A nanobody against a Streptomyces bacteriocin of the lactococcin 972 family

The starting design was a nanobody modelled against the strands of a lactococcin 972 family bacteriocin from Streptomyces, touching it with all three CDR loops and a little of the framework. Every structure and binding outcome described here was predicted by computation, and none was measured. Residues are numbered sequentially along each chain, not by an antibody scheme.

Target sequence: MAKVAVTASVLLAGMAVATPAQAASGVTRGHIGCFNYSYGDGISTTTVYFHNICKHTATINIWWKDGRIDYMRAATVKANGKGHLKHTGSIKSIYG

Starting nanobody: EVQLVESGGGLVQAGGSLRLSCVASGIIFSLNAMAWYRQPPGNERDWVATIFGDKTLYADSVKGRFTVSRDNAKNTLYLQMNSLEPEDTATYYCWDANNDIWGQGTLVTVSS

Computed backbone of the complex, before any changes:
Amino acid sequence: MAKVAVTASVLLAGMAVATPAQAASGVTRGHIGCFNYSYGDGISTTTVYFHNICKHTATINIWWKDGRIDYMRAATVKANGKGHLKHTGSIKSIYG
Amino acid sequence: EVQLVESGGGLVQAGGSLRLSCVASGIIFSLNAMAWYRQPPGNERDWVATIFGDKTLYADSVKGRFTVSRDNAKNTLYLQMNSLEPEDTATYYCWDANNDIWGQGTLVTVSS
Repeated sequence: MAKVAVTASVLLAGMAVATPAQAASGVTRGHIGCFNYSYGDGISTTTVYFHNICKHTATINIWWKDGRIDYMRAATVKANGKGHLKHTGSIKSIYG
Repeated sequence: EVQLVESGGGLVQAGGSLRLSCVASGIIFSLNAMAWYRQPPGNERDWVATIFGDKTLYADSVKGRFTVSRDNAKNTLYLQMNSLEPEDTATYYCWDANNDIWGQGTLVTVSS
């Protein structure tokens, strides 16, 4: 059974468990605020898919790390809406 | 079209305070993730602070000294800067993370 870490998922991809042997299960799933989200363990780019499970509009804020540079993007999502955001790098943090 | 215009920069002595403003024109930005970045002379832009919904995030270098806030009725983002240090000298930019739009910047110079 694959485990999905919510906020700690960024740590696992880059640290003790970030090995080629884990690429087969490489989807991180989590929940923050109004959002269920998922992303794969991308090397060059990472796409985060998200679903606003609340009955009101909410905003998800996503941070990528690509070398020493951090990137941030956000999306405002209607109730029950879905979306995705893609950027170079791996996921540093997600806020919702 | 959304446009962002910063103001409030200037020369201030170390230990002083300054409040920056960023006025958005166009669509109401009350739900957008808005941020402040700064670019010290000769360096890259560094993230300073982000506000979205009722949440705020700060770079470690400014925590406890800077406060980001907004007035949604005026479409204005604020950065209150206290206990300023010479290393806070930079051009400060506001940024709309939803639309990827930057303001023109406002210069803050902190003298020792």

CDR3 lay along one target strand. The binder's W95 and A97 packed on target M72, A97 paired backbone to backbone with target A74, N98 hydrogen-bonded to target T76, and D100 formed a salt bridge with target R73. In CDR1, L31 rested on target T57 and T76, its backbone bonding to target T59. In CDR2, T50 met target M72, F52 met target N61 and Y95, and L57 also met Y95. Framework W47 sat on target W63. Each mutant was compared with the template, meaning the best design up to that point.

The first mutant combined W95F, N99Q and D100A in CDR3 and showed greatly improved predicted binding. F95 only grazed target M72, where the tryptophan had packed, and Q99 newly brushed target R73. A100 gave up the salt bridge but still packed on R73, which gained hydrogen bonds from the backbone of binder A97 and N98. The loop may have settled better against the arginine, though this mutant alone could not apportion the credit. It became the template.

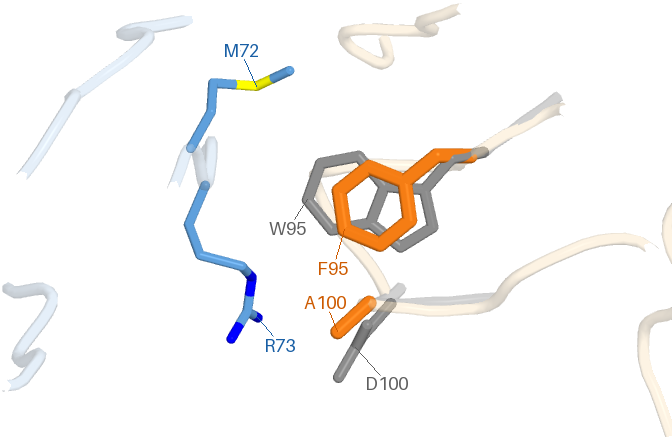
D100A and W95F beside target M72 and R73, with old side chains gray, new ones orange and target residues blue. Each close-up shows one of several predicted models, with close polar atoms joined by dashes; the text goes by what most predictions agree on, which may be fewer bonds.

With L57F in place, predicted binding was about the same as for the template. The ring kept the leucine's contact with target Y95 and added target W63. Binder N32 and Y37 gained hydrogen bonds, while L31 lost contacts with target T57, T59 and T76. The gains and losses may have cancelled, and leucine stayed.

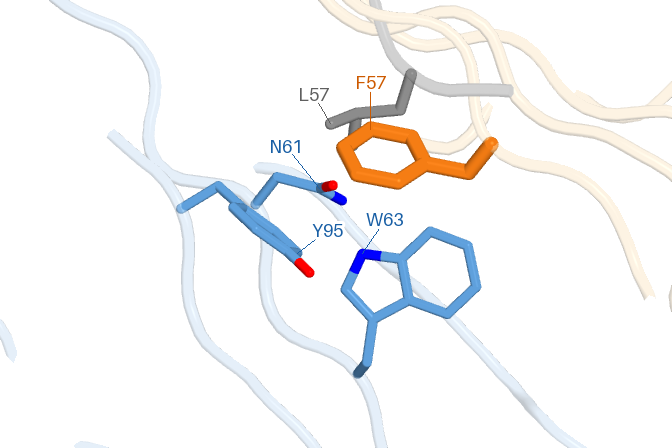
L57F with target N61, W63 and Y95.

Predicted affinity following L57I turned out far lower. Isoleucine likewise touched target W63 and Y95, and binder E44 picked up target I69, so the contacts did not explain the drop. Branching close to the backbone may fit poorly here.

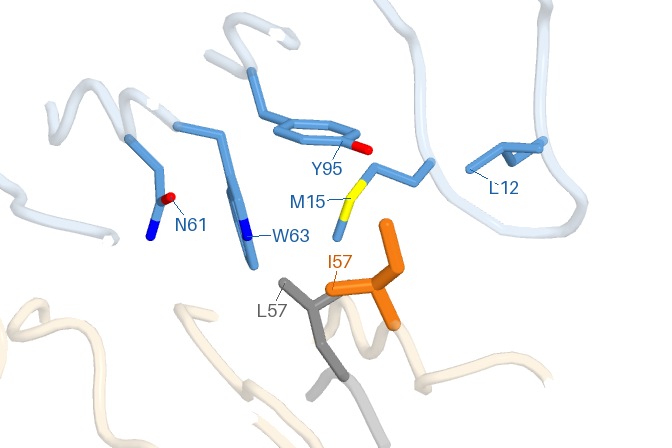
L57I with target L12, M15, N61, W63 and Y95.

Taken on its own, Q99E appeared neutral for predicted binding. Glutamate, like glutamine, only skimmed target R73. An acid near an arginine might seem attractive, but no salt bridge formed, and the template kept Q99.

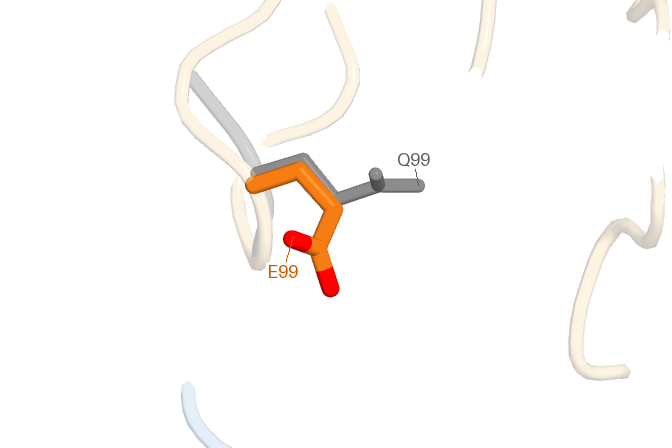
Q99E, with no target residue close enough to be drawn.

For L31Y, the affinity prediction went sharply down. Leucine had packed on target T57 and T76 and made backbone hydrogen bonds to T59 and T76. Tyrosine kept only the bond to T76, and new framework contacts from binder Y37 and E44 evidently did not compensate. The ring may be too bulky for this threonine patch, since L57F had shed similar contacts at no net cost.

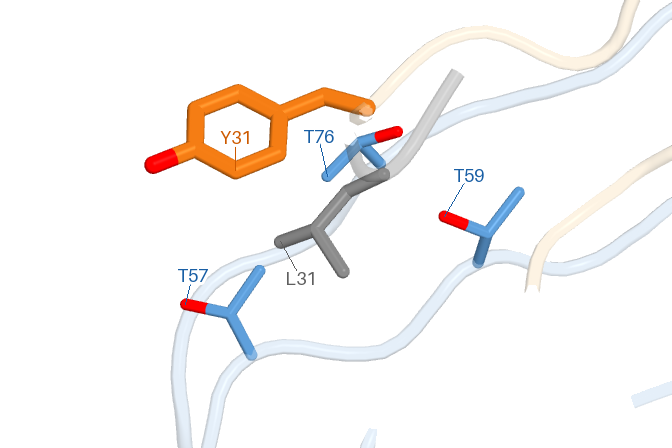
L31Y with target T57, T59 and T76.

The N98Q mutant showed reduced binding in the model. Glutamine preserved the asparagine's contacts with target R73, A74 and T76, but the pose shifted, drawing binder L31 off its threonines and bringing Y37, E44 and T50 into new contacts. Accommodating the extra methylene probably displaced the nanobody.

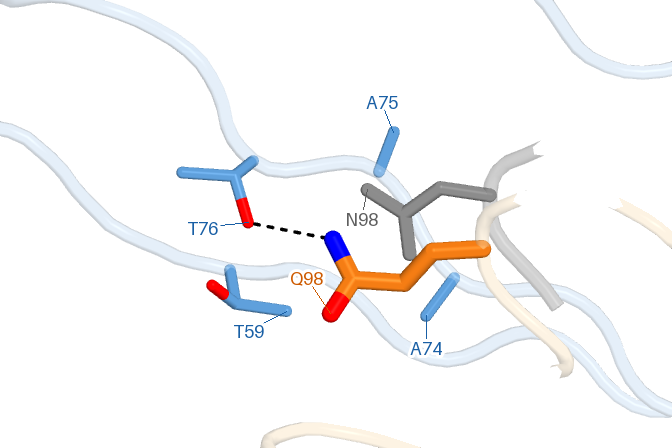
N98Q with target T59, A74, A75 and T76.

With F95I in place, predicted binding was much weaker than for the template. The phenylalanine's light touch on target M72 disappeared, and binder L31 again lost its packing. So slight a direct contact hardly accounted for the result, and the ring may also have supported the shape of CDR3.

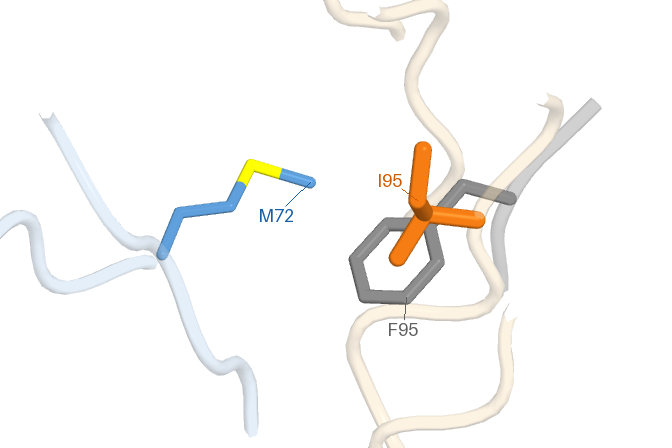
F95I with target M72.

Computed affinity following F52P was lower. Phenylalanine had covered target N61 and Y95, whereas proline made no lasting contact. The pose moved, bringing binder E44 onto target I69 and binder F95 onto target Y71 while loosening L31. Losing the ring and constraining the CDR2 backbone could both have contributed.

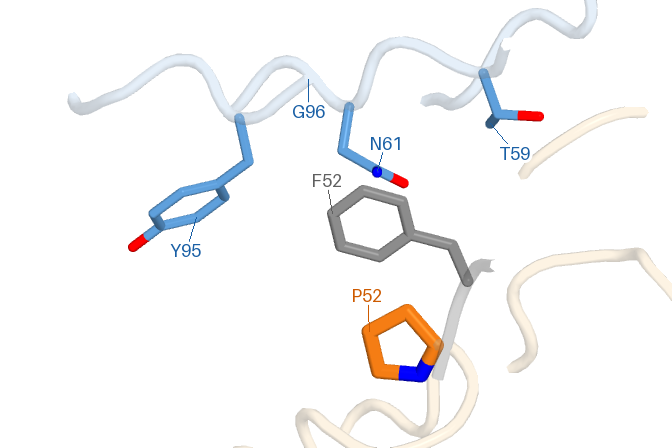
F52P with target T59, N61, Y95 and G96.

By itself, N32H appeared to disfavor binding in the prediction. Both side chains only brushed target T76, but the neighboring binder L31 lost its packing on target T57. The larger imidazole may have nudged CDR1, although the contacts said little more.

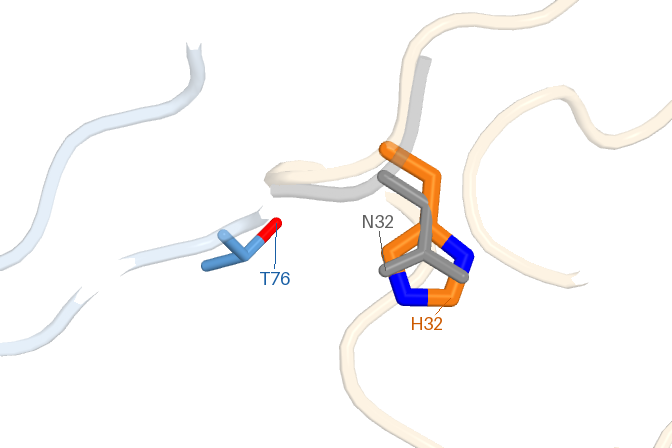
N32H with target T76.

For F52D, L57V and F95Y together, predicted affinity fell steeply. In a shifted pose, D52 traded aromatic packing for a hydrogen bond to target N61, and V57 left target Y95 for target L12 and M15. The binder's new Y95 bonded to the backbone of target M72. The added polar contacts apparently did not repay the lost packing, but no single substitution could be blamed.

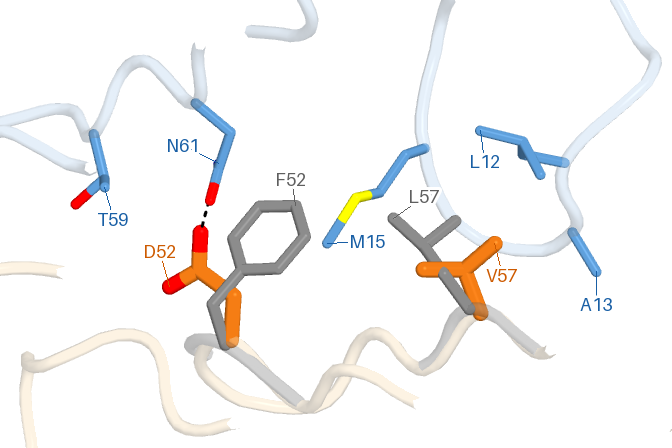
F52D and L57V with target L12, A13, M15, T59 and N61, the old binder laid onto the new pose.

The mutant carrying L31T, A35R and L57Y showed greatly reduced predicted binding. It could not be placed on the target with confidence, so its contacts were unknown. Binder A35 had just reached target M72, and an arginine there could crowd the interface, but the changes to L31 and L57 might equally have been responsible.

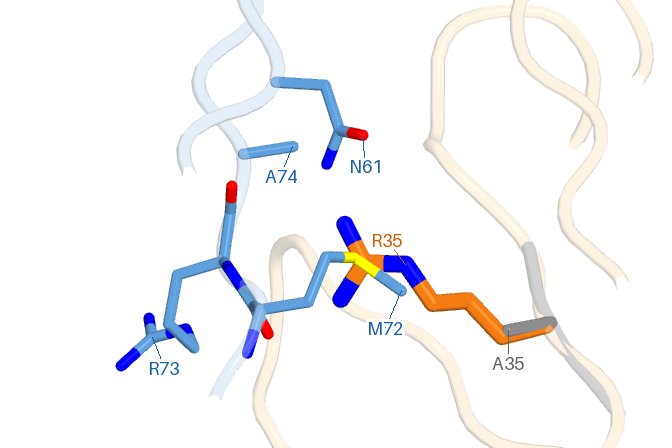
A35R with target N61, M72, R73 and A74, the mutant laid onto the earlier design's pose.

With K55Y in place, predicted binding was stronger than for the template. Lysine had grazed target G96, and tyrosine made no persistent contact at all. Instead the pose shifted. Binder Y37 packed on target Y71 and bonded to the backbone of target M72, binder E44 met target I69, and L31 left target T57. The benefit seemed indirect, perhaps through better seating of the framework, although some of these contacts had also appeared in poorer mutants. K55Y was carried forward.

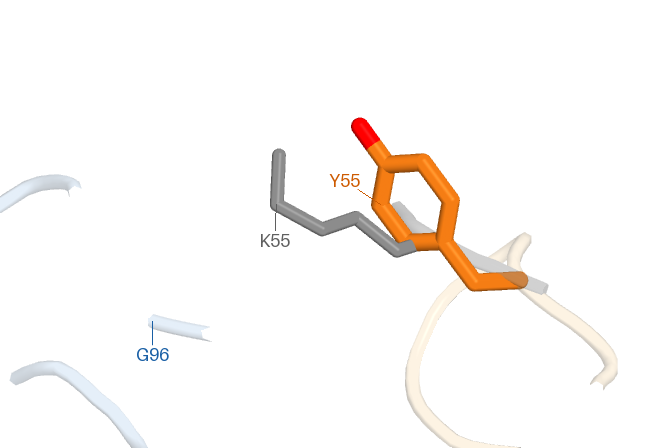
K55Y with target G96.

Predicted affinity following L57K turned out higher. In the template's new pose, leucine touched target W63 and Y95. Lysine kept only W63, while binder Y55 took over Y95 and F52 left target N61. A flexible, unbranched chain can lie along an indole with its charge in solvent, and it may have made room for Y55. That would fit the poor showing of isoleucine and the indifference to phenylalanine, though those were tried before Y55 was present. This mutant became the template.

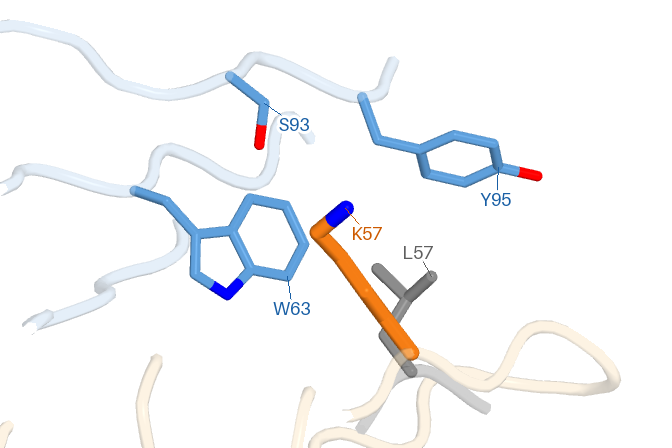
L57K with target W63, S93 and Y95.

Taken alone, T50D was predicted to disfavor binding strongly. Threonine had packed on target W63 and M72. The mutant adopted a different pose, in which aspartate kept W63, lost M72 and formed a salt bridge with target K92, while lying close to the like charge of target D70. A carboxylate probably suited this largely hydrophobic spot poorly, even with a partner available.

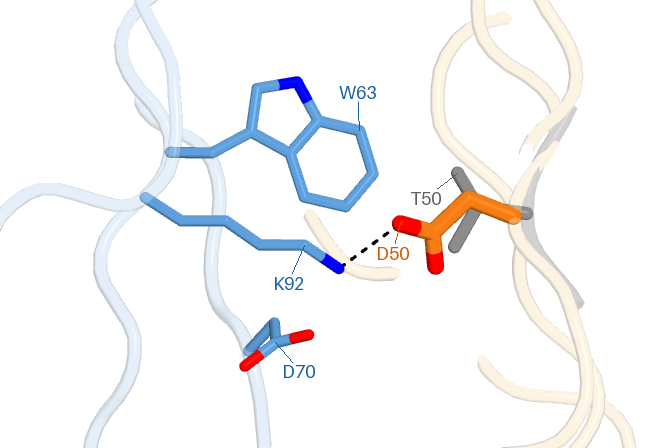
T50D with target W63, D70 and K92, the old binder laid onto the new pose.

For A100D, a return to the starting residue, the affinity prediction dropped sharply. The salt bridge with target R73 came back and binder A33 reached target M72. However, binder Y37 lost its packing on target Y71, and binder D46 lost its contacts with target I69 and D70. The ion pair seemed to come at the expense of the framework's fit. This suggested that D100A had contributed to the first mutant's gain, albeit on a different background.

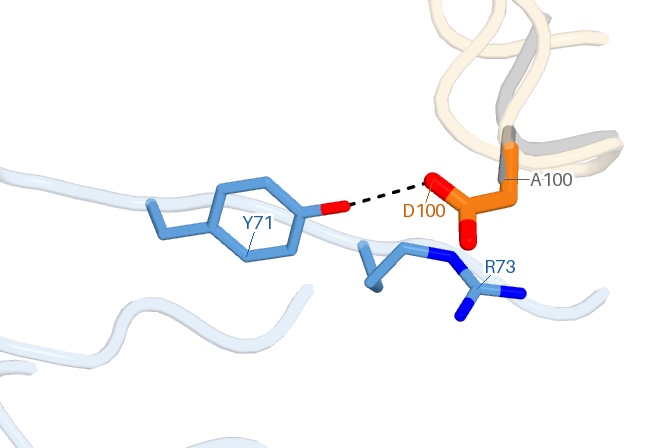
A100D with target Y71 and R73.

The F95R mutant showed much poorer predicted binding. In this template the phenylalanine packed on target Y71 and R73, and with arginine no reliable pose emerged. Replacing that ring with a positive charge beside R73 was a plausible cause.

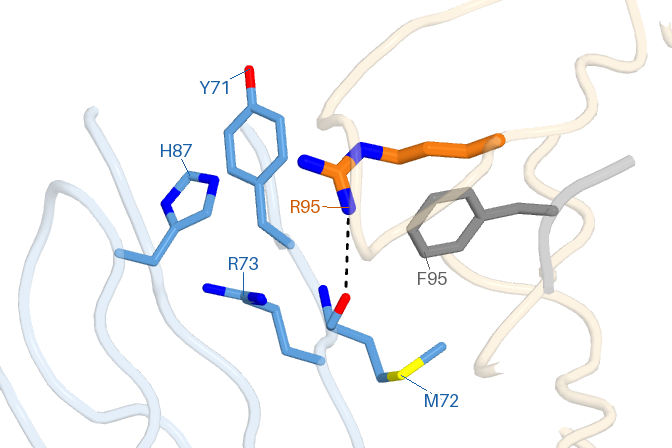
F95R with target Y71, M72, R73 and H87.

With T50G in place, modelled binding was far weaker than for the template. Glycine lost the threonine's packing on target W63 and M72. Binder F52 moved onto those residues and target N61, but binder D46 and W47 lost their hydrogen bonds to the backbone of target D70. Together with T50D, this suggested that the site needed filling by a small, uncharged side chain.

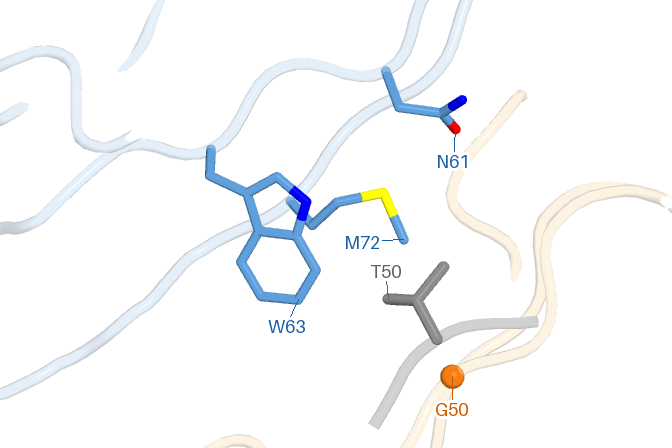
T50G with target N61, W63 and M72.

The best design overall was the L57K mutant, carrying K55Y, L57K, W95F, N99Q and D100A relative to the start. It was predicted to bind far better than the starting nanobody, with a confidently modelled interface.

Final nanobody: EVQLVESGGGLVQAGGSLRLSCVASGIIFSLNAMAWYRQPPGNERDWVATIFGDYTKYADSVKGRFTVSRDNAKNTLYLQMNSLEPEDTATYYCFDANQAIWGQGTLVTVSS

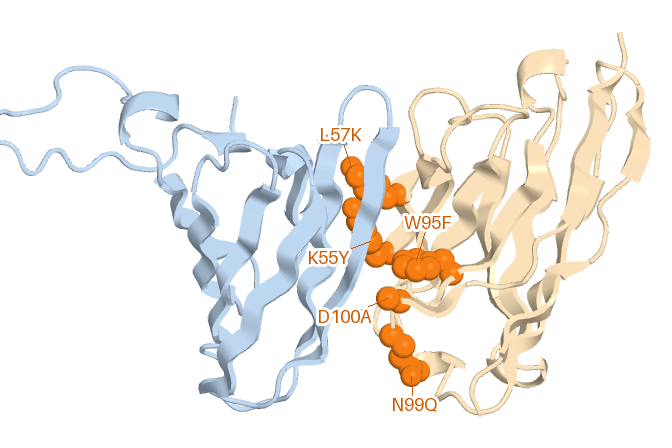
The whole final complex, with the target pale blue, the binder pale orange and side chains that differ from the start as orange spheres.

The predictions favor a binder that follows the target from I69 to T76 and covers W63 and Y95 alongside. Framework Y37, E44, D46 and W47 held the I69 to M72 end through packing and hydrogen bonds to the target's backbone. In CDR3, the preferred residues were phenylalanine at 95 against target Y71 and R73, asparagine at 98 reaching target T76, and alanine at 100 against R73, with A97 pairing with the backbone of target A74. Position 99 took glutamine or glutamate equally well.

In CDR2, the models favor a compact, uncharged threonine at 50 on target W63 and M72, phenylalanine at 52, tyrosine at 55 on target Y95, and lysine at 57 along W63. They disfavor larger residues at 31, 32 and 98, aspartate or glycine at 50, proline at 52, isoleucine at 57, and isoleucine or arginine at 95. They also disfavor aspartate at 100, despite its salt bridge. Against this target, close packing and backbone hydrogen bonds were predicted to serve better than added ion pairs.